Biochemist: The target is a type II toxin-antitoxin system RelE/ParE family toxin from Bacteroidota.

Target sequence: MKRYTVVVSQTAERELSKLPARTVERIINVLKSLEQNPRPVSCRKLKGYKNLWRFRIGDYRVIYSIDDIILLVDVREAGHRKDIYNKL

Starting nanobody: QVQLQESGGGLVQAGGSLRLSCAASGSTSSIKSTGWYRQAPGKEREQVAGITSGGLTMYADSVKGRFTISRDNDTVYLQMNSLKPEDTAVYYCAASPEYMILSESRYDYWGQGTQVTVSS

A model of the two together, with the target as the first chain:
Amino acid sequence: MKRYTVVVSQTAERELSKLPARTVERIINVLKSLEQNPRPVSCRKLKGYKNLWRFRIGDYRVIYSIDDIILLVDVREAGHRKDIYNKL
Amino acid sequence: QVQLQESGGGLVQAGGSLRLSCAASGSTSSIKSTGWYRQAPGKEREQVAGITSGGLTMYADSVKGRFTISRDNDTVYLQMNSLKPEDTAVYYCAASPEYMILSESRYDYWGQGTQVTVSS
């Protein structure tokens, strides 16, 4: 049974710190679950990007990458749907 | 290069409050995340709360609404209210130079622990 390490980039940490506390709590719960399953049914692979995945909580989106060789989930961005993708 | 020292543990009646402190010394500017963990006898160590240098916080479901993590310079606090007997454990402070507060990845630095005992 493989267990992924979930890390949060400096950019994503800064973005999460700006979101409503309830939204952050919901996002963090999903992030914790990625340690056991980095590709839950609720996520989507982003077209046009190598190895980027997304899940959403309300109007907010979280972008992460998966490296299955080193078992790493890297949280790249988090933000409102209107603002996400501009920093990729 | 980073040393962590917990304080503030003790014996308290159920419903009571305690405030734990985690004082960091050494190369403290390198710390990006700090967490509180606890271990009860015969159980695995579990994360209780975490805080990043940017102020992002997280809590275990079992303590939400009762515990508050905060930071003031090189000291991280855990305010524990409405304590229950099941909160009885040794509480450890841990720190990492990486933004890894959200996973059970290894923290690089650990304190010695402080005992919290909640009597009914």

Structural biologist: Every structure and every effect on binding described here is computed, not measured.

Biochemist: Numbering the nanobody sequentially, what happens with G54H in CDR2 and S105T in CDR3?

Structural biologist: Predicted affinity is essentially unchanged. Glycine's backbone hydrogen-bonds to the target's helical E13, while histidine both hydrogen-bonds and packs there, without evident benefit. Threonine, like serine, only grazes the target's T5. The starting design remains the current lead.

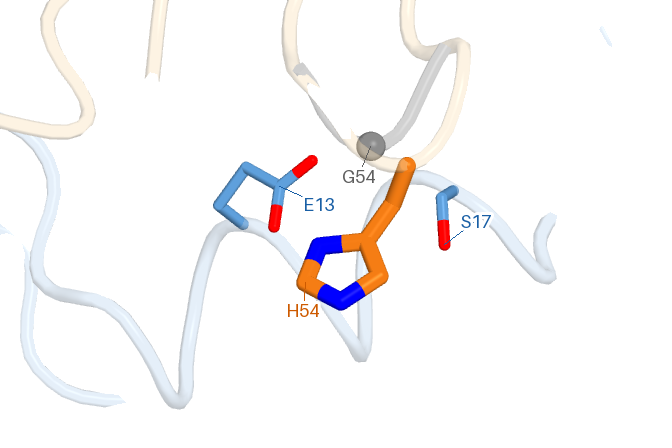
G54H near the target's E13 and S17, with the old side chain gray, the new one orange and target residues blue. Throughout, dashed lines are the polar contacts of just the one model drawn; the text follows the consensus of the predictions, so the two can differ.

Biochemist: What about L56F in CDR2 with L102I in CDR3?

Structural biologist: Predicted affinity falls. In the current lead, L56 rests against the target's L16 and V24, and L102 against its L31. Both replacements are hydrophobic too, so shape may be the problem, but the variant has no reliable pose to inspect.

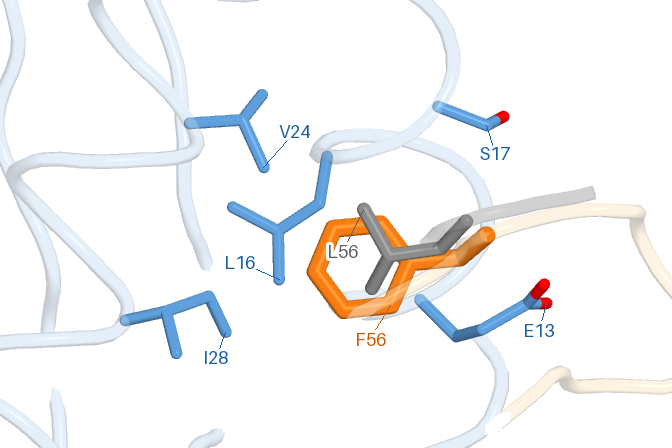
L56F with the target's L16, V24 and I28.

Biochemist: And G54K with Y99W?

Structural biologist: The calculation strongly disfavors them. Y99, in CDR3, lies against the target's Q10 and E13, where tryptophan may be too bulky. Lysine might seem a natural partner for E13, but the binding geometry is too uncertain to judge either substitution.

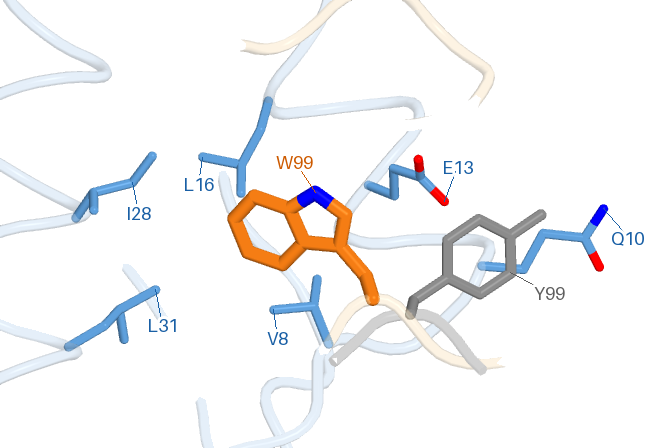
Y99W with the target's V8, Q10 and E13.

Biochemist: Suppose CDR3 takes Y99I and S103K.

Structural biologist: Predicted affinity decreases, and the nanobody's placement is unclear. Isoleucine lacks the flat ring that meets Q10 and E13. Lysine removes a serine that hydrogen-bonds to the backbone of the target's V6, in a strand. Either loss could matter.

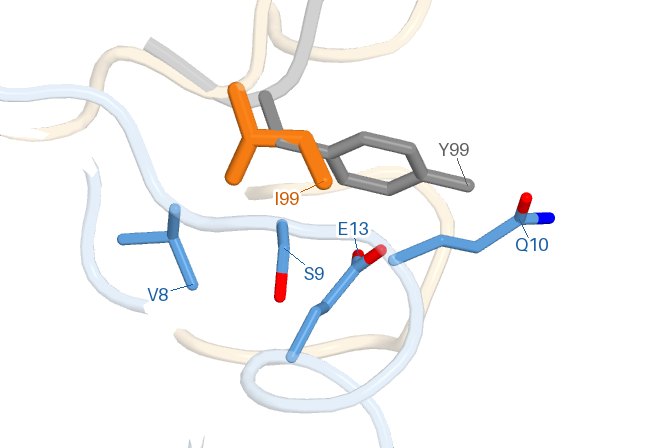
Y99I with the target's Q10 and E13.

Biochemist: How does L56F fare alongside E104S in CDR3?

Structural biologist: Predicted affinity is lower, with no dependable pose. E104 has no persistent target contact, so suspicion falls on replacing the leucine that fits against L16 and V24, though an indirect effect of E104S remains possible.

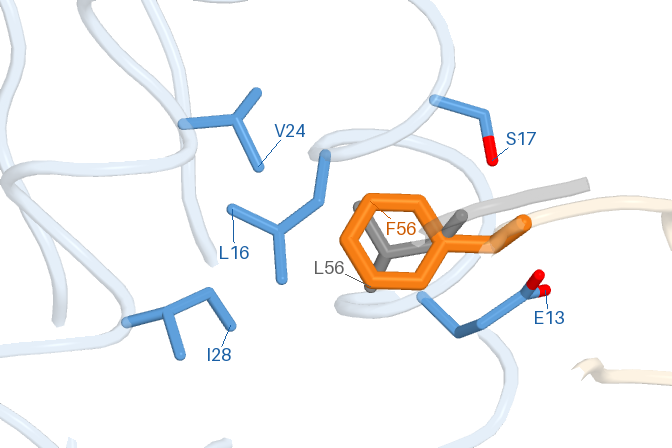
L56F beside the target's L16, S17 and V24.

Biochemist: What do G55H in CDR2 and S105H do?

Structural biologist: Predicted affinity holds about level. Position 55 only brushes E13 either way. H105 now packs against and hydrogen-bonds to the target's R3, and the nanobody's R106 gains a hydrogen bond to T5, but S103 loses its bond to V6. These changes may cancel, and neither substitution is kept.

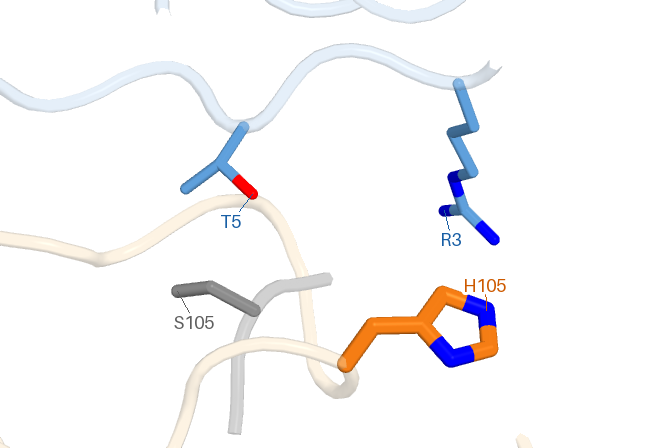
S105H with the target's R3 and T5.

Biochemist: What about T52D and L56N, both in CDR2?

Structural biologist: Predicted affinity falls sharply. T52 packs against E13 and hydrogen-bonds to it, whereas aspartate would bring a like charge. Asparagine would put a polar amide against hydrophobic L16 and V24. Both are plausible penalties, though no trustworthy pose emerges.

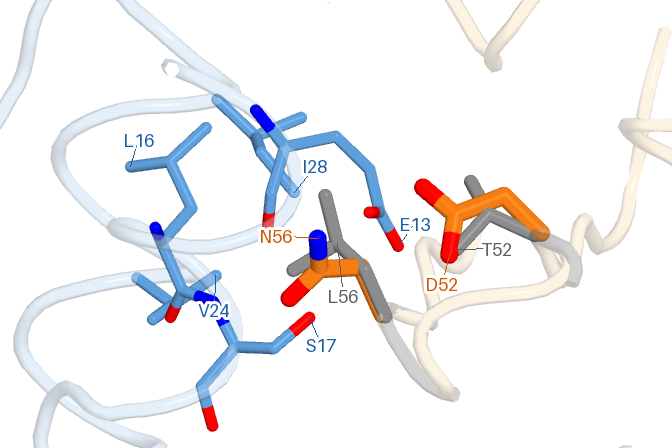
T52D and L56N laid onto the earlier design's pose, near the target's E13, L16 and V24.

Biochemist: And T52V with L102I?

Structural biologist: This pair is disfavored by the calculation. Valine has threonine's shape but no hydroxyl to offer E13, and isoleucine moves the branch point of the side chain facing L31. With the pose unresolved, I cannot separate their effects.

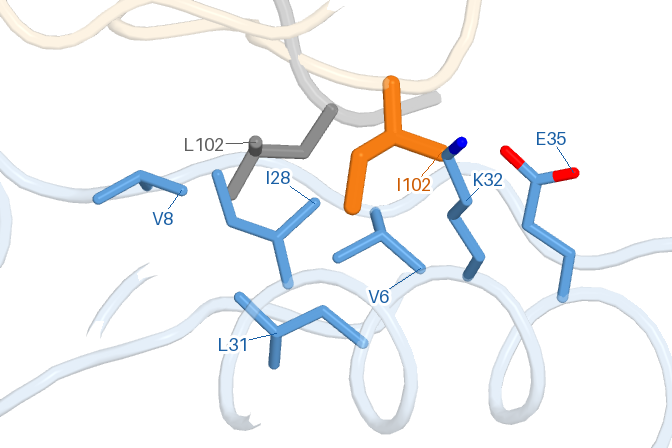
L102I with the target's V6, L31 and K32.

Biochemist: What comes of L102V and D108E in CDR3?

Structural biologist: Predicted affinity rises, and this variant becomes the current lead. Leucine packs against L31, but valine meets the target's V6, L31, K32 and E35. The shorter side chain may let the loop settle between strand and helix. Position 108 has no lasting contact with either residue there, so valine is the likelier cause, although it is not tested alone.

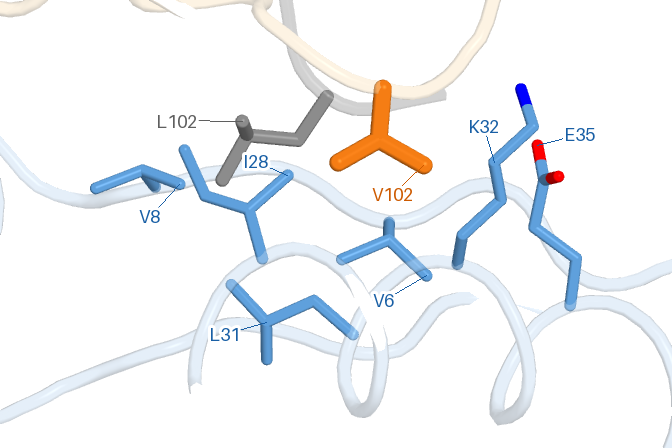
L102V with the target's V6, L31, K32 and E35.

Biochemist: Now take G54D with V102L.

Structural biologist: Predicted affinity is much lower, and the pose is uncertain. Restoring leucine presumably sacrifices valine's broader packing. Aspartate also adds negative charge where G54 now skims the target's E13 and S17, but its share of the loss is unknown.

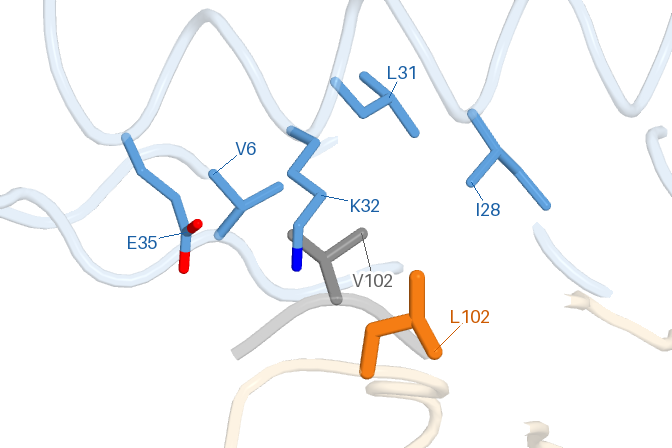
V102L laid onto the earlier design's pose, near the target's V6, L31, K32 and E35.

Biochemist: How about L56F with R106V in CDR3?

Structural biologist: Predicted affinity decreases steeply, leaving no credible pose. In the current lead, R106 lies against the target's T5 and V7, which valine may be too short to reach. All three variants containing F56 lose ground, suggesting that its ring fits poorly at L16 and V24, though each carries another substitution.

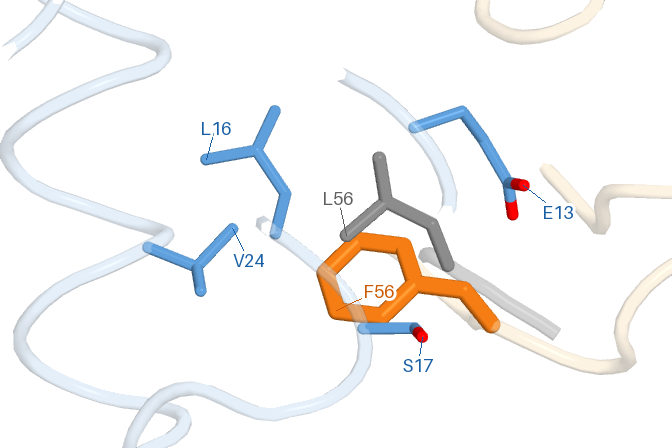
L56F near the target's L16 and V24.

Biochemist: What happens with G54N and S105D?

Structural biologist: Predicted affinity increases greatly, and both carry forward. Where glycine hardly reaches E13, asparagine packs against it and hydrogen-bonds through both backbone and side chain; an amide is a good donor for a carboxylate. D105 keeps serine's hydrogen bond to T5 and adds packing.

The nanobody's M100 also gains contact with the target's V8, E13 and L16, while Y99 loses a backbone hydrogen bond to V8 and V102 loses contact with E35. The gain may therefore reflect both substitutions and a resettled CDR3.

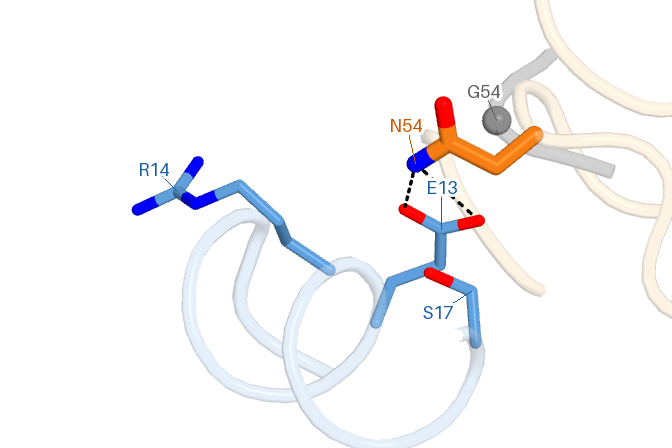
G54N with the target's E13, R14 and S17.

Biochemist: And T52F together with N54G?

Structural biologist: Predicted affinity falls. F52 packs against V8 and E13 but cannot make threonine's hydrogen bond, and glycine gives up asparagine's bonds to E13. The pose shifts: Y99 regains V8 and the nanobody's Y59 backbone bonds to K32, but M100 leaves V8, E13 and L16. The new contacts apparently do not compensate.

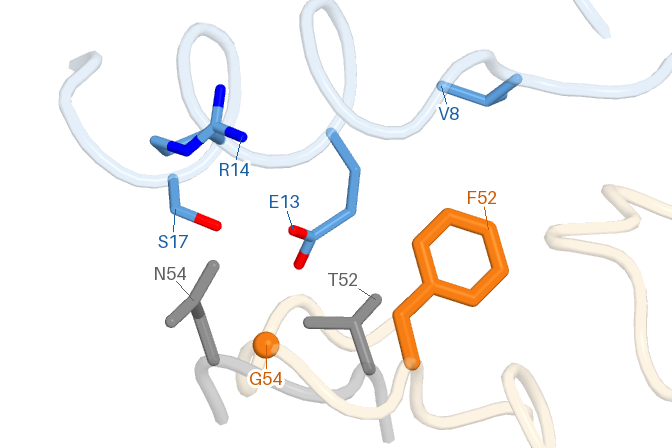
T52F and N54G with the target's V8 and E13.

Biochemist: What about Y59G in CDR2 and I101V in CDR3?

Structural biologist: The calculation favors them, so this variant becomes the current lead. Position 59 only grazes K32 before and after, position 101 makes no consistent contact, and framework K64 loses its packing against the target's E25. The contacts do not explain the gain.

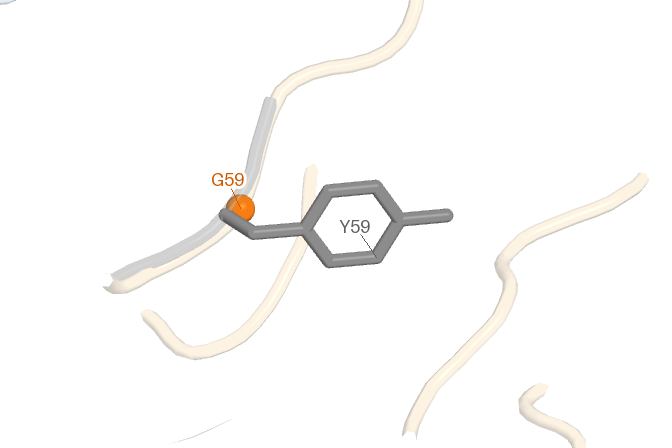
Y59G, with no target residue close enough to be drawn.

Biochemist: How do N54E and L56M compare?

Structural biologist: Predicted affinity stays about the same, so the current lead stands. Glutamate retains the backbone hydrogen bond to E13 and packs against E13 and S17, perhaps offsetting the lost side-chain bond and the nearby like charge. An acid at 54 is thus not necessarily costly. Flexible methionine covers L16 and V24 as leucine does.

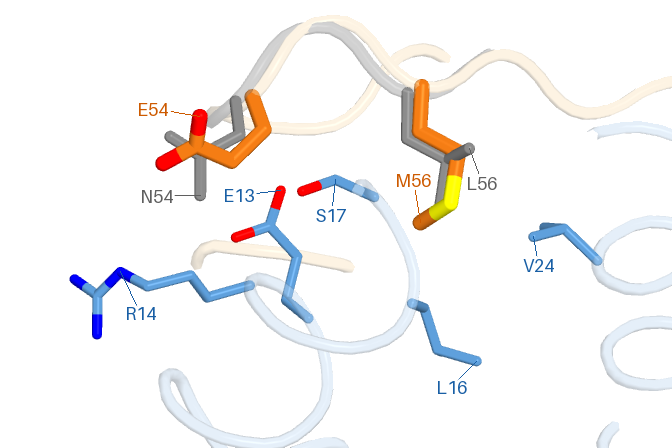
N54E and L56M with the target's E13, L16, S17 and V24.

Biochemist: And S53G in CDR2 with S103I?

Structural biologist: Predicted affinity is far lower. Position 53 has little contact with E13 either way. S103, however, packs against T5 and hydrogen-bonds to both E35 and the V6 backbone, whereas isoleucine only packs against V6 and E35. V102 also loses V6, and D105 loses T5. The hydroxyl probably anchors this stretch of CDR3, though glycine could also loosen CDR2.

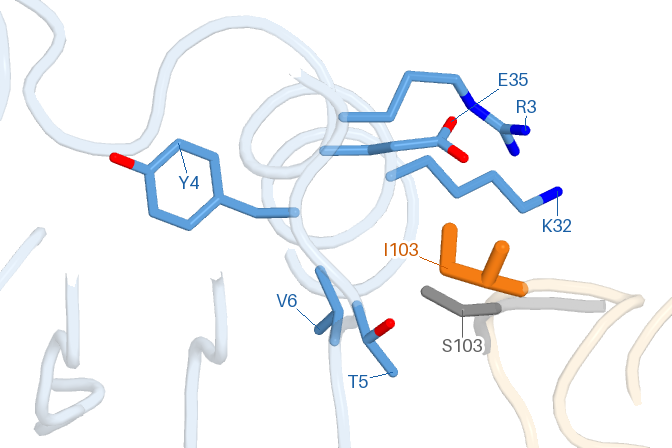
S103I with the target's T5, V6 and E35.

Biochemist: Which design comes out best overall?

Structural biologist: The one carrying G54N, Y59G, I101V, L102V, S105D and D108E. Its predicted affinity is much higher than the starting design's, and its interface is modelled with confidence.

Final nanobody: QVQLQESGGGLVQAGGSLRLSCAASGSTSSIKSTGWYRQAPGKEREQVAGITSNGLTMGADSVKGRFTISRDNDTVYLQMNSLKPEDTAVYYCAASPEYMVVSEDRYEYWGQGTQVTVSS

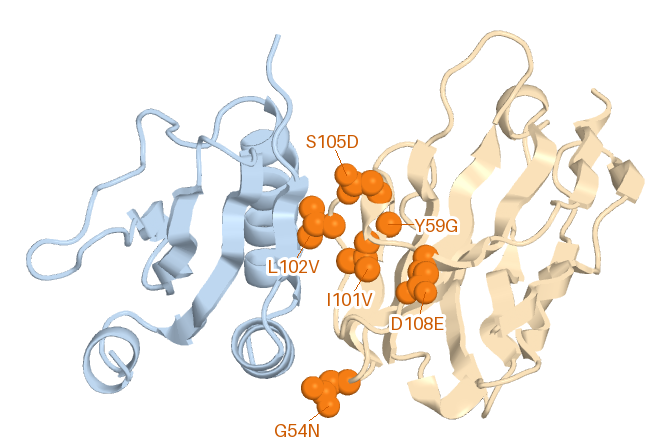
The final complex, with the target pale blue, the nanobody pale orange and side chains that differ from the start as orange spheres.

Biochemist: So what does this target want from a binder?

Structural biologist: The predictions favor neutral hydrogen-bond donors around the target's E13, supplied by T52 and N54, with Y99's ring against Q10 and E13. The hydrophobic surface calls for aliphatic side chains: leucine or methionine at 56 on L16 and V24, M58 on I28, M100 on V8, L16 and I28, and compact V102 against V6, L31 and K32.

Along the target's strand, they favor a small hydroxyl at 103 for the V6 backbone and E35, a polar partner such as D105 for T5, and the long R106 over T5 and V7. Framework K64 adds a salt bridge to E25.

Since the substitutions come in pairs, the cautions are inferences. The predictions argue against removing the hydroxyl at 52 or 103, placing phenylalanine or asparagine at 56, replacing Y99 or R106, and going larger than valine at 102.